# Fitting a nanobody to the helical face of Cmr5

The surface this nanobody covers on Cmr5, a bacterial CRISPR type III-B protein, is mostly helical. Methionine and leucine side chains form a hydrophobic patch, bordered by an aspartate and by a short loop with accessible backbone groups.

Target sequence: MTHPTLEQQRAQNAWDVSANYDKELVNIAKGLPALIMNSGLMQVLAFCHDKGGKHEKVATDLRQWLSTRRIGELNNADFNAVMQALLNAKPHDYQRINAEAFAWLKWLRQMAAARVKQ

Starting nanobody: QVQLVETGGGLVQPGGSLRLSCTASGFTVRTSFMNWVRQAPGKGLEWLSGILGKRGWTYYADSVKGRFTISRDNAKNTLYLQMNSLQPDDTAVYFCAKPKAGFFSVHQLSEGNFYWGQGTQVTVSS

Folding the sequences together gives this model.
């Protein structure tokens, strides 16, 4: 008996959270990796939170996934808790959180796009 | 060209207050993660406070929470640090700083990934 791999867990979570994504949510999800690369995870999460609506929906789904990974102090999906955890993260943990965000967003983009085409 | 210029430092008695300013040029303060950092004599860099986002989300190190307030004037492209209840161990050179790229950690302040001002001296002494 084997437990699902981390990639399988990422894919399953992305499939589950994207069940009701519409075209706009898919477009937001597709754009997040470039924004994070250019502006950083903290700025992107703050941007989405301030904008609200569908941006905050996608950002909330990302924060919820990241919180399940329990890297550093990141164990709570609340916006303020995630921002504090990122601020306090040691470089190695910050890099792991960034990598996790990109790995999960890869699956989210694929899974969300599959939902809208149906 | 990115420039950061700190002003407002000086000599103050224990319990006193100072307001530091950081005038920025070459970028927009409102859309940047802006920070205050200090270096006490013979010590490493200590992150104090940061502000980011459209709404101005603020963060504080435990050592200054409740005594220091970060703020900004987006129209003047200026960052502020209001320092109250100053004590001798607050004596330091104070810098404003901004990350060059989208990665920031309070544990990487000595990395070459930040734009820094020249700093302003704050001395708290009787």
């Amino acid at each position: 008996m084997t437990h699902p791999t981390l990639e399988q867990q990422r894919a399953q979570n992305a499939w589950d959270v994207s069940a009701n994504y519409d075209k706009e949510l898919v477009n937001i999800a597709k754009g997040l990796p470039a924004l994070i690369m250019n502006s950083g995870l903290m700025q992107v999460l703050a941007f989405c939170h301030d904008k609200g609506g569908k941006h905050e929906k996608v950002a909330t789904d990302l924060r919820q996934w990241l919180s399940t990974r329990r890297i550093g102090e990141l164990n709570n999906a609340d916006f303020n808790a995630v921002m504090q955890a990122l601020l306090n993260a040691k470089p190695h943990d910050y890099q792991r959180i960034n990598a996790e965000a990109f790995a999960w967003l890869k699956w989210l983009r694929q899974m969300a796009a599959a939902r809208v085409k149906q | 060209q990115v420039q950061l210029v700190e002003t407002g430092g000086g000599l103050v008695q224990p319990g006193g207050s100072l307001r530091l300013s950081c005038t920025a040029s070459g970028f927009t303060v409102r859309t940047s993660f802006m920070n205050w950092v200090r270096q006490a004599p013979g010590k490493g860099l200590e992150w104090l406070s940061g502000i980011l986002g459209k709404r101005g989300w603020t963060y504080y190190a435990d050592s200054v929470k409740g005594r220091f307030t970060i703020s900004r004037d987006n129209a003047k492209n200026t960052l502020y640090l209001q320092m109250n209840s100053l004590q001798p161990d607050d004596t330091a050179v104070y810098f404003c700083a901004k990350p060059k790229a989208g990665f920031f950690s309070v544990h990487q302040l000595s990395e070459g990934n930040f734009y820094w001002g020249q700093g302003t001296q704050v001395t708290v002494s009787s």

All structures and binding changes here are computational predictions, unconfirmed by measurement. Numbering runs sequentially along each chain, not by an antibody scheme. Target residues are labelled as such, and all others belong to the binder. Each mutant is built on the best design so far, initially the starting nanobody, and its mutations are kept only where stated.

## The hydrophobic patch and its rim

We begin with L52F+F103L+S105N. In CDR2, L52 rests against target M42, Q43, A46 and M83; in CDR3, F103 meets target Y94 and S105 hydrogen-bonds to the target A89 backbone. The predicted effect on binding is strongly negative. No reliable complex emerges; phenylalanine may crowd the space leucine fills, though any of these mutations could be responsible.

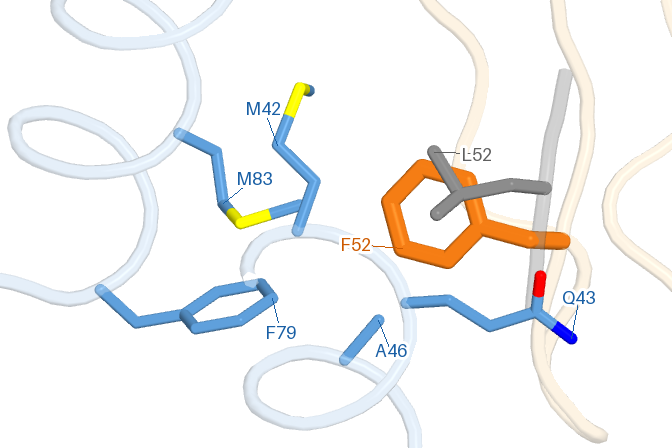
L52F beside target M42, Q43, A46 and M83, with the old side chain gray, the new one orange and target residues blue. Each close-up shows one of several predicted models, with close polar atoms joined by dashes; the text follows the consensus of the predictions, so the two can differ.

In S32G+W57F+H107R, S32 of CDR1 grazes target Q43, while W57 contacts target H49 and F79 and hydrogen-bonds to target D50. H107 bonds to the target N88 backbone and lies against target K90 and P91. With these installed, the binder is expected to be far inferior. Its placement is uncertain, but phenylalanine cannot donate tryptophan's hydrogen bond.

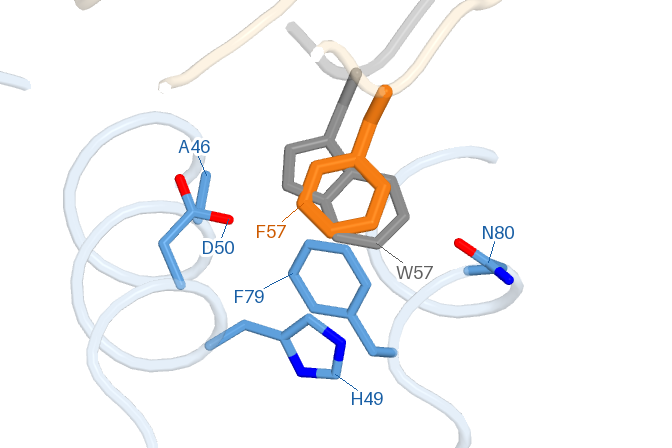
W57F beside target H49, D50 and F79.

Y59V+F103L+H107N changes the tyrosine covering target M83 and L87, along with the rings against target Y94 and P91. Next to the starting design, this mutant is predicted to bind far worse. It finds no dependable position, perhaps because shrinking these rings together removes too much packing surface.

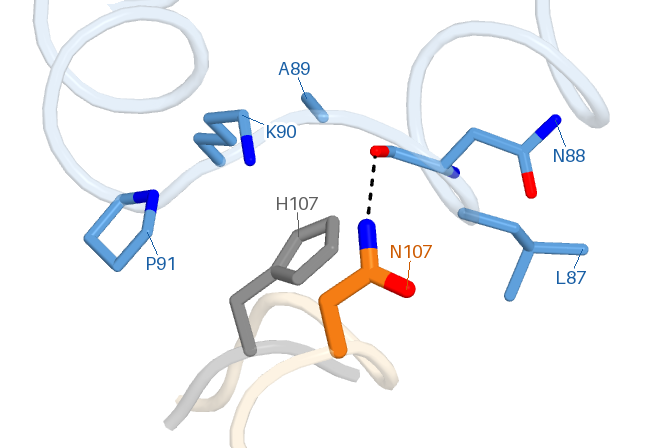
H107N beside target N88, K90 and P91.

R55K+V106R+Q108M alters a salt bridge to target D50 and contacts with target L87 and P91, respectively. As modelled, it enhances binding and becomes the best design so far. K55 still touches target D50 without the salt bridge. R106 adds a backbone-to-backbone hydrogen bond with target L87 and packing against target N88, while M108 reaches both target P91 and Y94. Methionine plausibly suits these rings better than polar glutamine, though its share of the gain is not isolated.

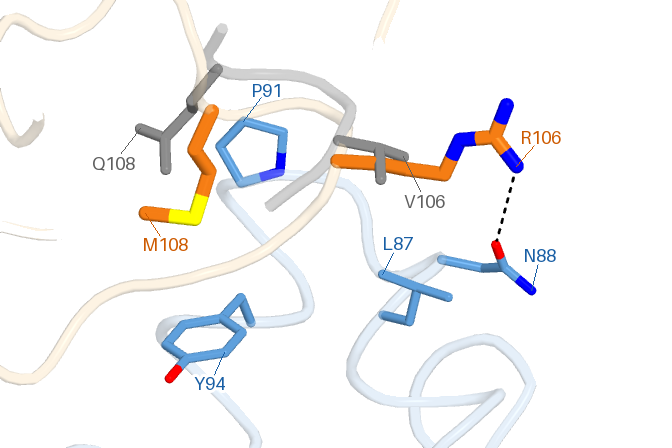
V106R+Q108M beside target L87, N88, P91 and Y94.

In Y59H+A101F+F103V, Y59 spans target M83, Q84 and L87, A101 skims target M37 and N38, and F103 meets target Y94. The computed effect on binding is strongly negative. V103 keeps its partner and F101 only brushes target N38, while H59 loses target M83. Histidine may be too short and polar to cover this patch.

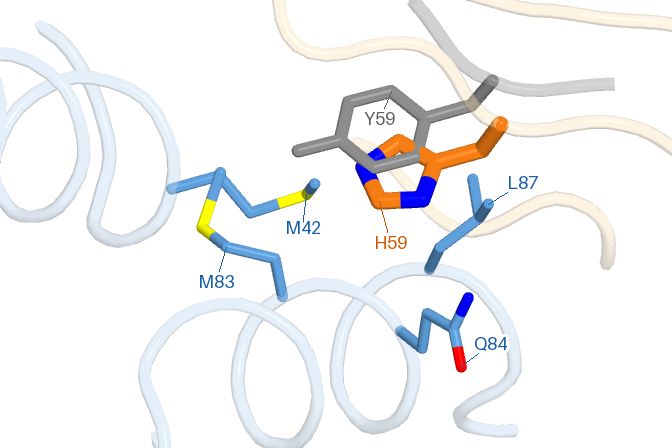
Y59H beside target M83, Q84 and L87.

L52W+F104W+R106D changes the leucine on the hydrophobic patch and two residues against target L87, of which F104 also bonds through its backbone to target Y94. With these in place, the binder is predicted to be much weaker. No convincing complex forms, and the bulk of two tryptophans is one possible cause.

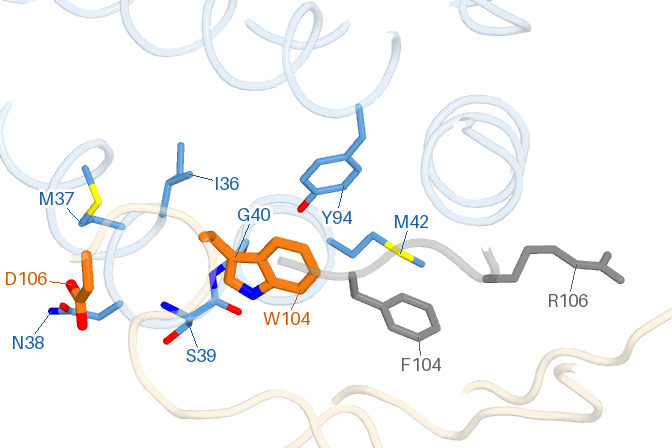
F104W+R106D laid onto the earlier design's pose, with target M37, N38, M42 and Y94.

## CDR3 and the target's loops

In G102S+S105I+H107Y, G102 lightly touches target residues 36–40 and Y94, while S105 and H107 bond to the backbone of target A89 and N88. Against the best design so far, predicted binding is far worse. S102 gains a bond to the target M37 backbone and Y107 packs along the target loop, but the hydrogen bonds from positions 105, 106 and 107 disappear. I105 has no stable contact. The new contacts apparently cannot replace those bonds.

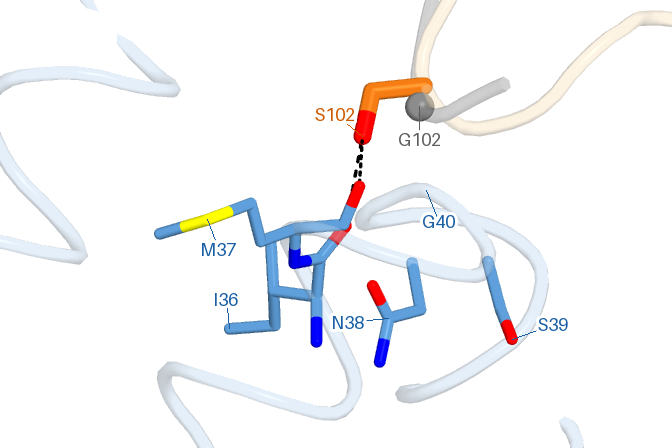
G102S beside target M37, N38 and S39.

G102L+S105M+M108L revisits that glycine and serine, together with the methionine on target P91 and Y94. In the model, it severely impairs binding. The pose is unresolved, but methionine at 105 lacks the hydroxyl that probably secures the target loop.

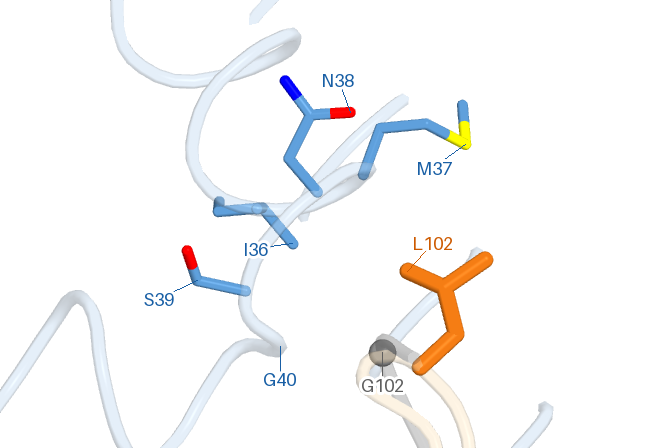
G102L beside target I36 through G40.

L52D+Y59H+F103Y changes two residues touching target M83 and the ring against target Y94. Its predicted effect on binding is strongly negative. No trustworthy pose results; burying aspartate's charge between target methionines would probably be costly.

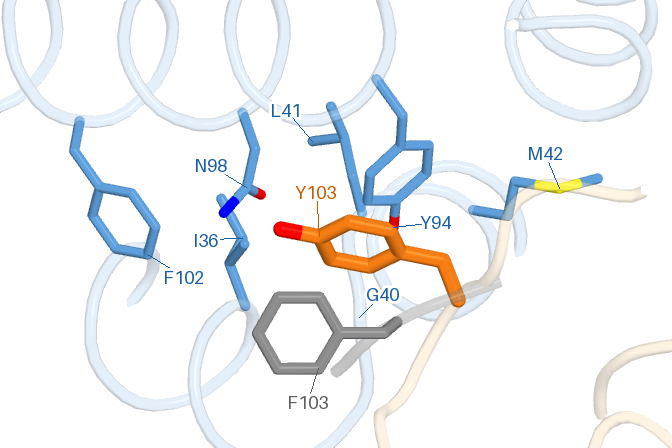
F103Y laid onto the earlier design's pose, with target I36, L41, Y94 and N98.

## The aspartate edge and the periphery

In W57Y+F103I+L109V, W57 contacts target H49, D50 and F79, F103 meets target Y94, and L109 has no lasting target contact. With these installed, the binder is expected to be about equivalent, and they are not kept. Y57 still hydrogen-bonds to target D50 and touches target F79, and I103 retains target Y94. Tyrosine seems able to stand in for tryptophan as an aromatic hydrogen-bond donor.

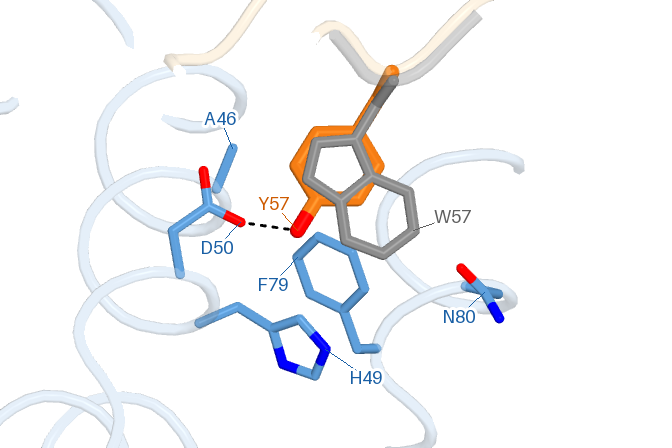
W57Y beside target A46, D50 and F79.

S32A+K100A+F114L changes the serine grazing target Q43 and two CDR3 residues without steady target contacts. Relative to the best design so far, this mutant is predicted to bind better, and all three mutations carry forward. The contacts do not explain why: the new side chains gain none, and F104 loses its backbone bond to target Y94.

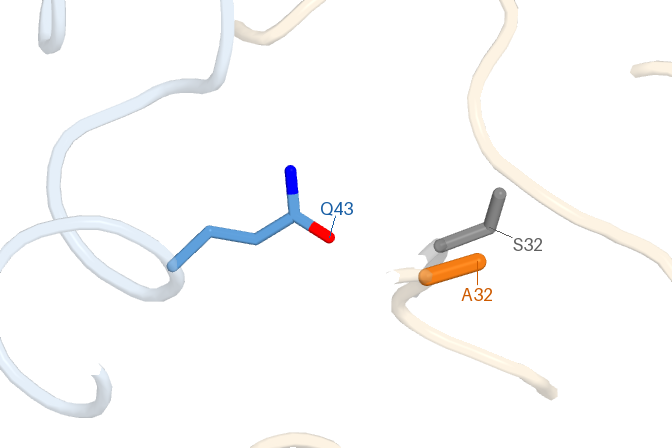
S32A beside target Q43.

In A32S+F104Y+S105D, A32 skims target Q43, F104 now only brushes target M42, L86 and Y94, and S105 engages target L87 and A89. Modelling suggests that binding is greatly impaired. There is no reliable pose, but charged aspartate cannot donate a hydrogen bond as serine does, which may matter beside the target backbone.

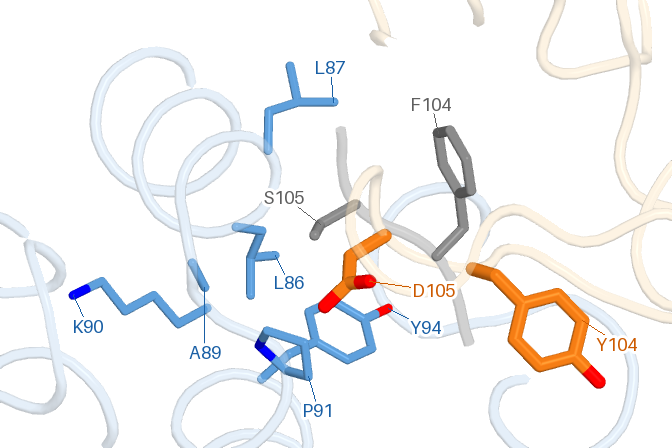
F104Y+S105D beside target L86, L87, A89 and Y94.

A32S+K55R+M108Q restores starting residues at positions facing target Q43, target D50, and target P91 and Y94, respectively. The computed effect on binding is strongly negative. R55 regains its salt bridge, but Q108 loses target Y94, S105 loses target L87, and R106 trades its backbone bond for a bond to target N88. The fit of CDR3 seems to matter more than the salt bridge.

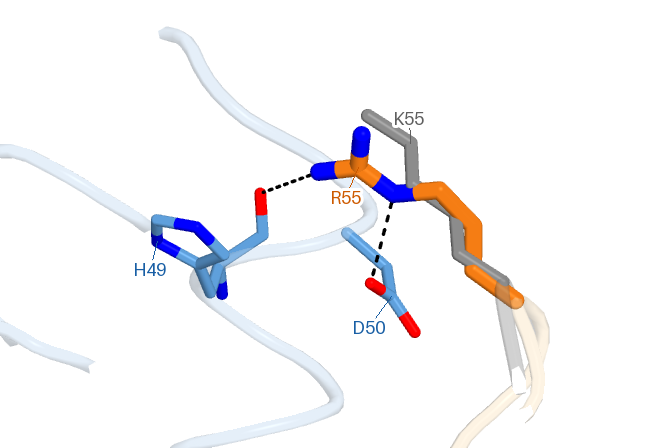
K55R beside target H49 and D50.

K54R+W57Y+S105L changes two residues hydrogen-bonded to target D50 and the serine bonded to target A89. With these substitutions, the binder is predicted to be far inferior. The bonds to target D50 survive, but L105 lies against target P91 and Y94 without serine's bond, and R106 loses its backbone bond to target L87. Since W57Y is tolerated in an earlier combination, S105L is the likeliest cause.

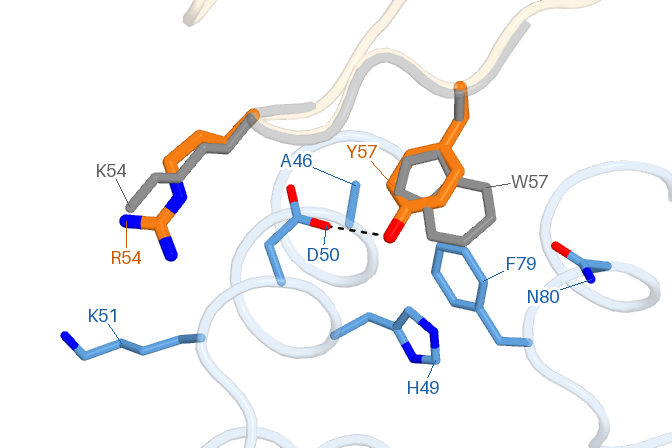
W57Y+K54R beside target H49, D50 and F79.

## Around the target's M37–D50 stretch

In R30S+G102P+F103I, R30 makes no steady contact, G102 skims target residues 38–41 and Y94, and F103 lies against target Y94 and Q95. Compared with the best design so far, this mutant binds far worse in the prediction. Without a dependable complex, contacts cannot identify the cause.

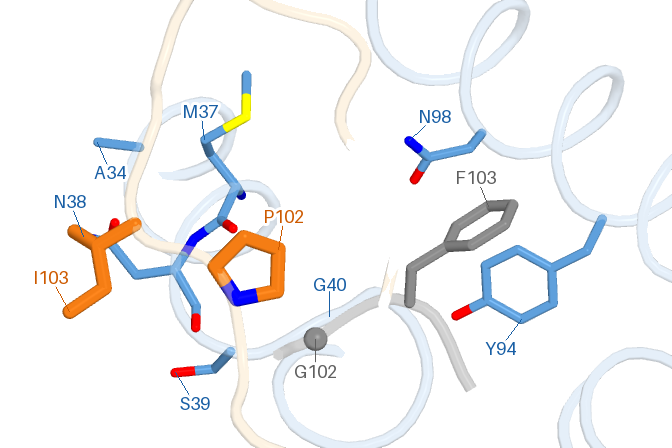
F103I+G102P laid onto the earlier design's pose, with target M37, N38, S39 and Y94.

K55N+W57T+H107E changes the lysine on target D50, the tryptophan on target H49, D50 and F79, and the histidine on target N88 and K90. When modelled, it appears to impair binding severely. No clear pose emerges; threonine is probably too short to supply tryptophan's packing and hydrogen bond.

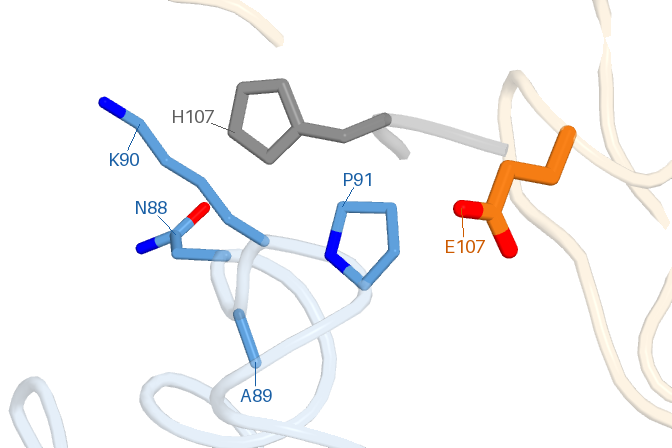
H107E laid onto the earlier design's pose, with target N88 through P91.

In A32Y+F33S+F104L, F33 covers target M42 and Q43 and bonds to the latter through its backbone, while A32 and F104 make only glancing contacts. The expected effect on binding is strongly negative. The binder cannot be placed reliably, possibly because serine leaves target M42 poorly covered.

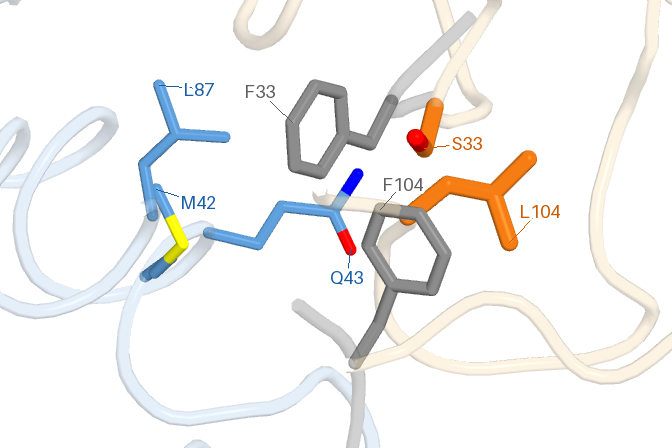
F33S+F104L beside target M42, Q43 and L87.

L52I+A101N+G102P changes the leucine on target M42, Q43, A46 and M83, an alanine without steady contact, and the glycine skimming target residues 38–41. With these installed, the binder is predicted to be superior, and they are kept. I52 retains all but target A46, N101 has no stable partner, and P102 packs against target M37, N38 and S39. Proline may fill space and stiffen CDR3, but it also occurs in the much poorer R30S+G102P+F103I, so the accompanying mutations matter.

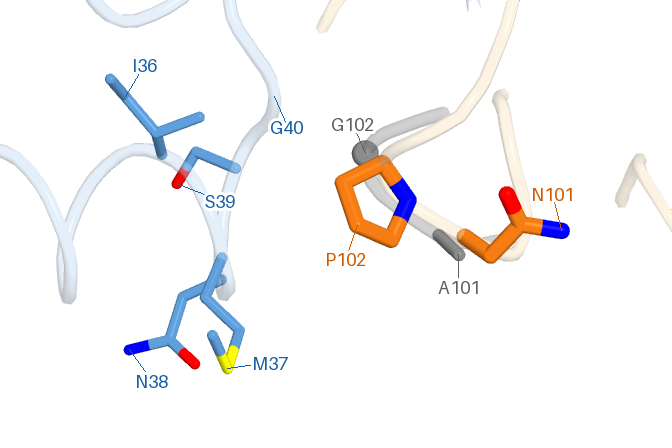
G102P+A101N beside target M37, N38 and S39.

## The whole interface

The best design overall carries S32A+L52I+R55K+K100A+A101N+G102P+V106R+Q108M+F114L. It is predicted to bind far better than the starting nanobody, with a confidently modelled interface.

Final sequence: QVQLVETGGGLVQPGGSLRLSCTASGFTVRTAFMNWVRQAPGKGLEWLSGIIGKKGWTYYADSVKGRFTISRDNAKNTLYLQMNSLQPDDTAVYFCAKPANPFFSRHMLSEGNLYWGQGTQVTVSS

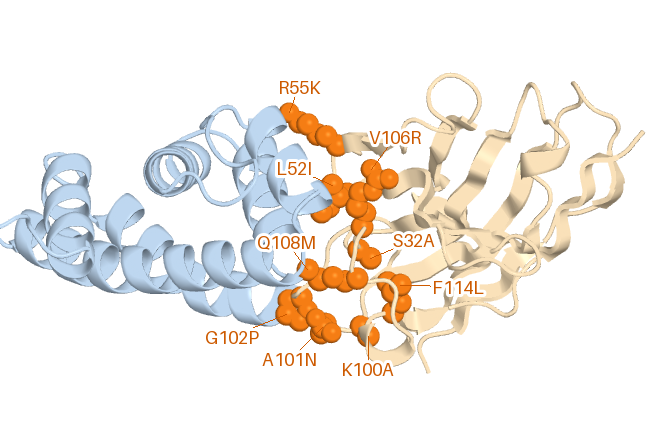
The final complex, with the target pale blue, the binder pale orange and side chains that differ from the start as orange spheres.

The predictions favor covering target M42, M83 and L87 with aromatic F33, framework W47 and Y59, plus leucine or isoleucine at 52. At target D50, they favor an aromatic hydrogen-bond donor at 57 and backbone bonds from 54 and 55; a salt bridge appears optional.

Along target L87–P91, they favor the hydrogen bonds of small, polar S105, the R106 backbone and H107. Hydrophobic F103 and M108 suit target Y94, and proline at 102 can fit against target M37–S39.

They disfavor aromatic or charged residues at 52, smaller ones at 33 or 59, loss of the donor at 57, and every replacement tried at 104, 105 and 107. Each of these preferences is inferred from mutations made in combination.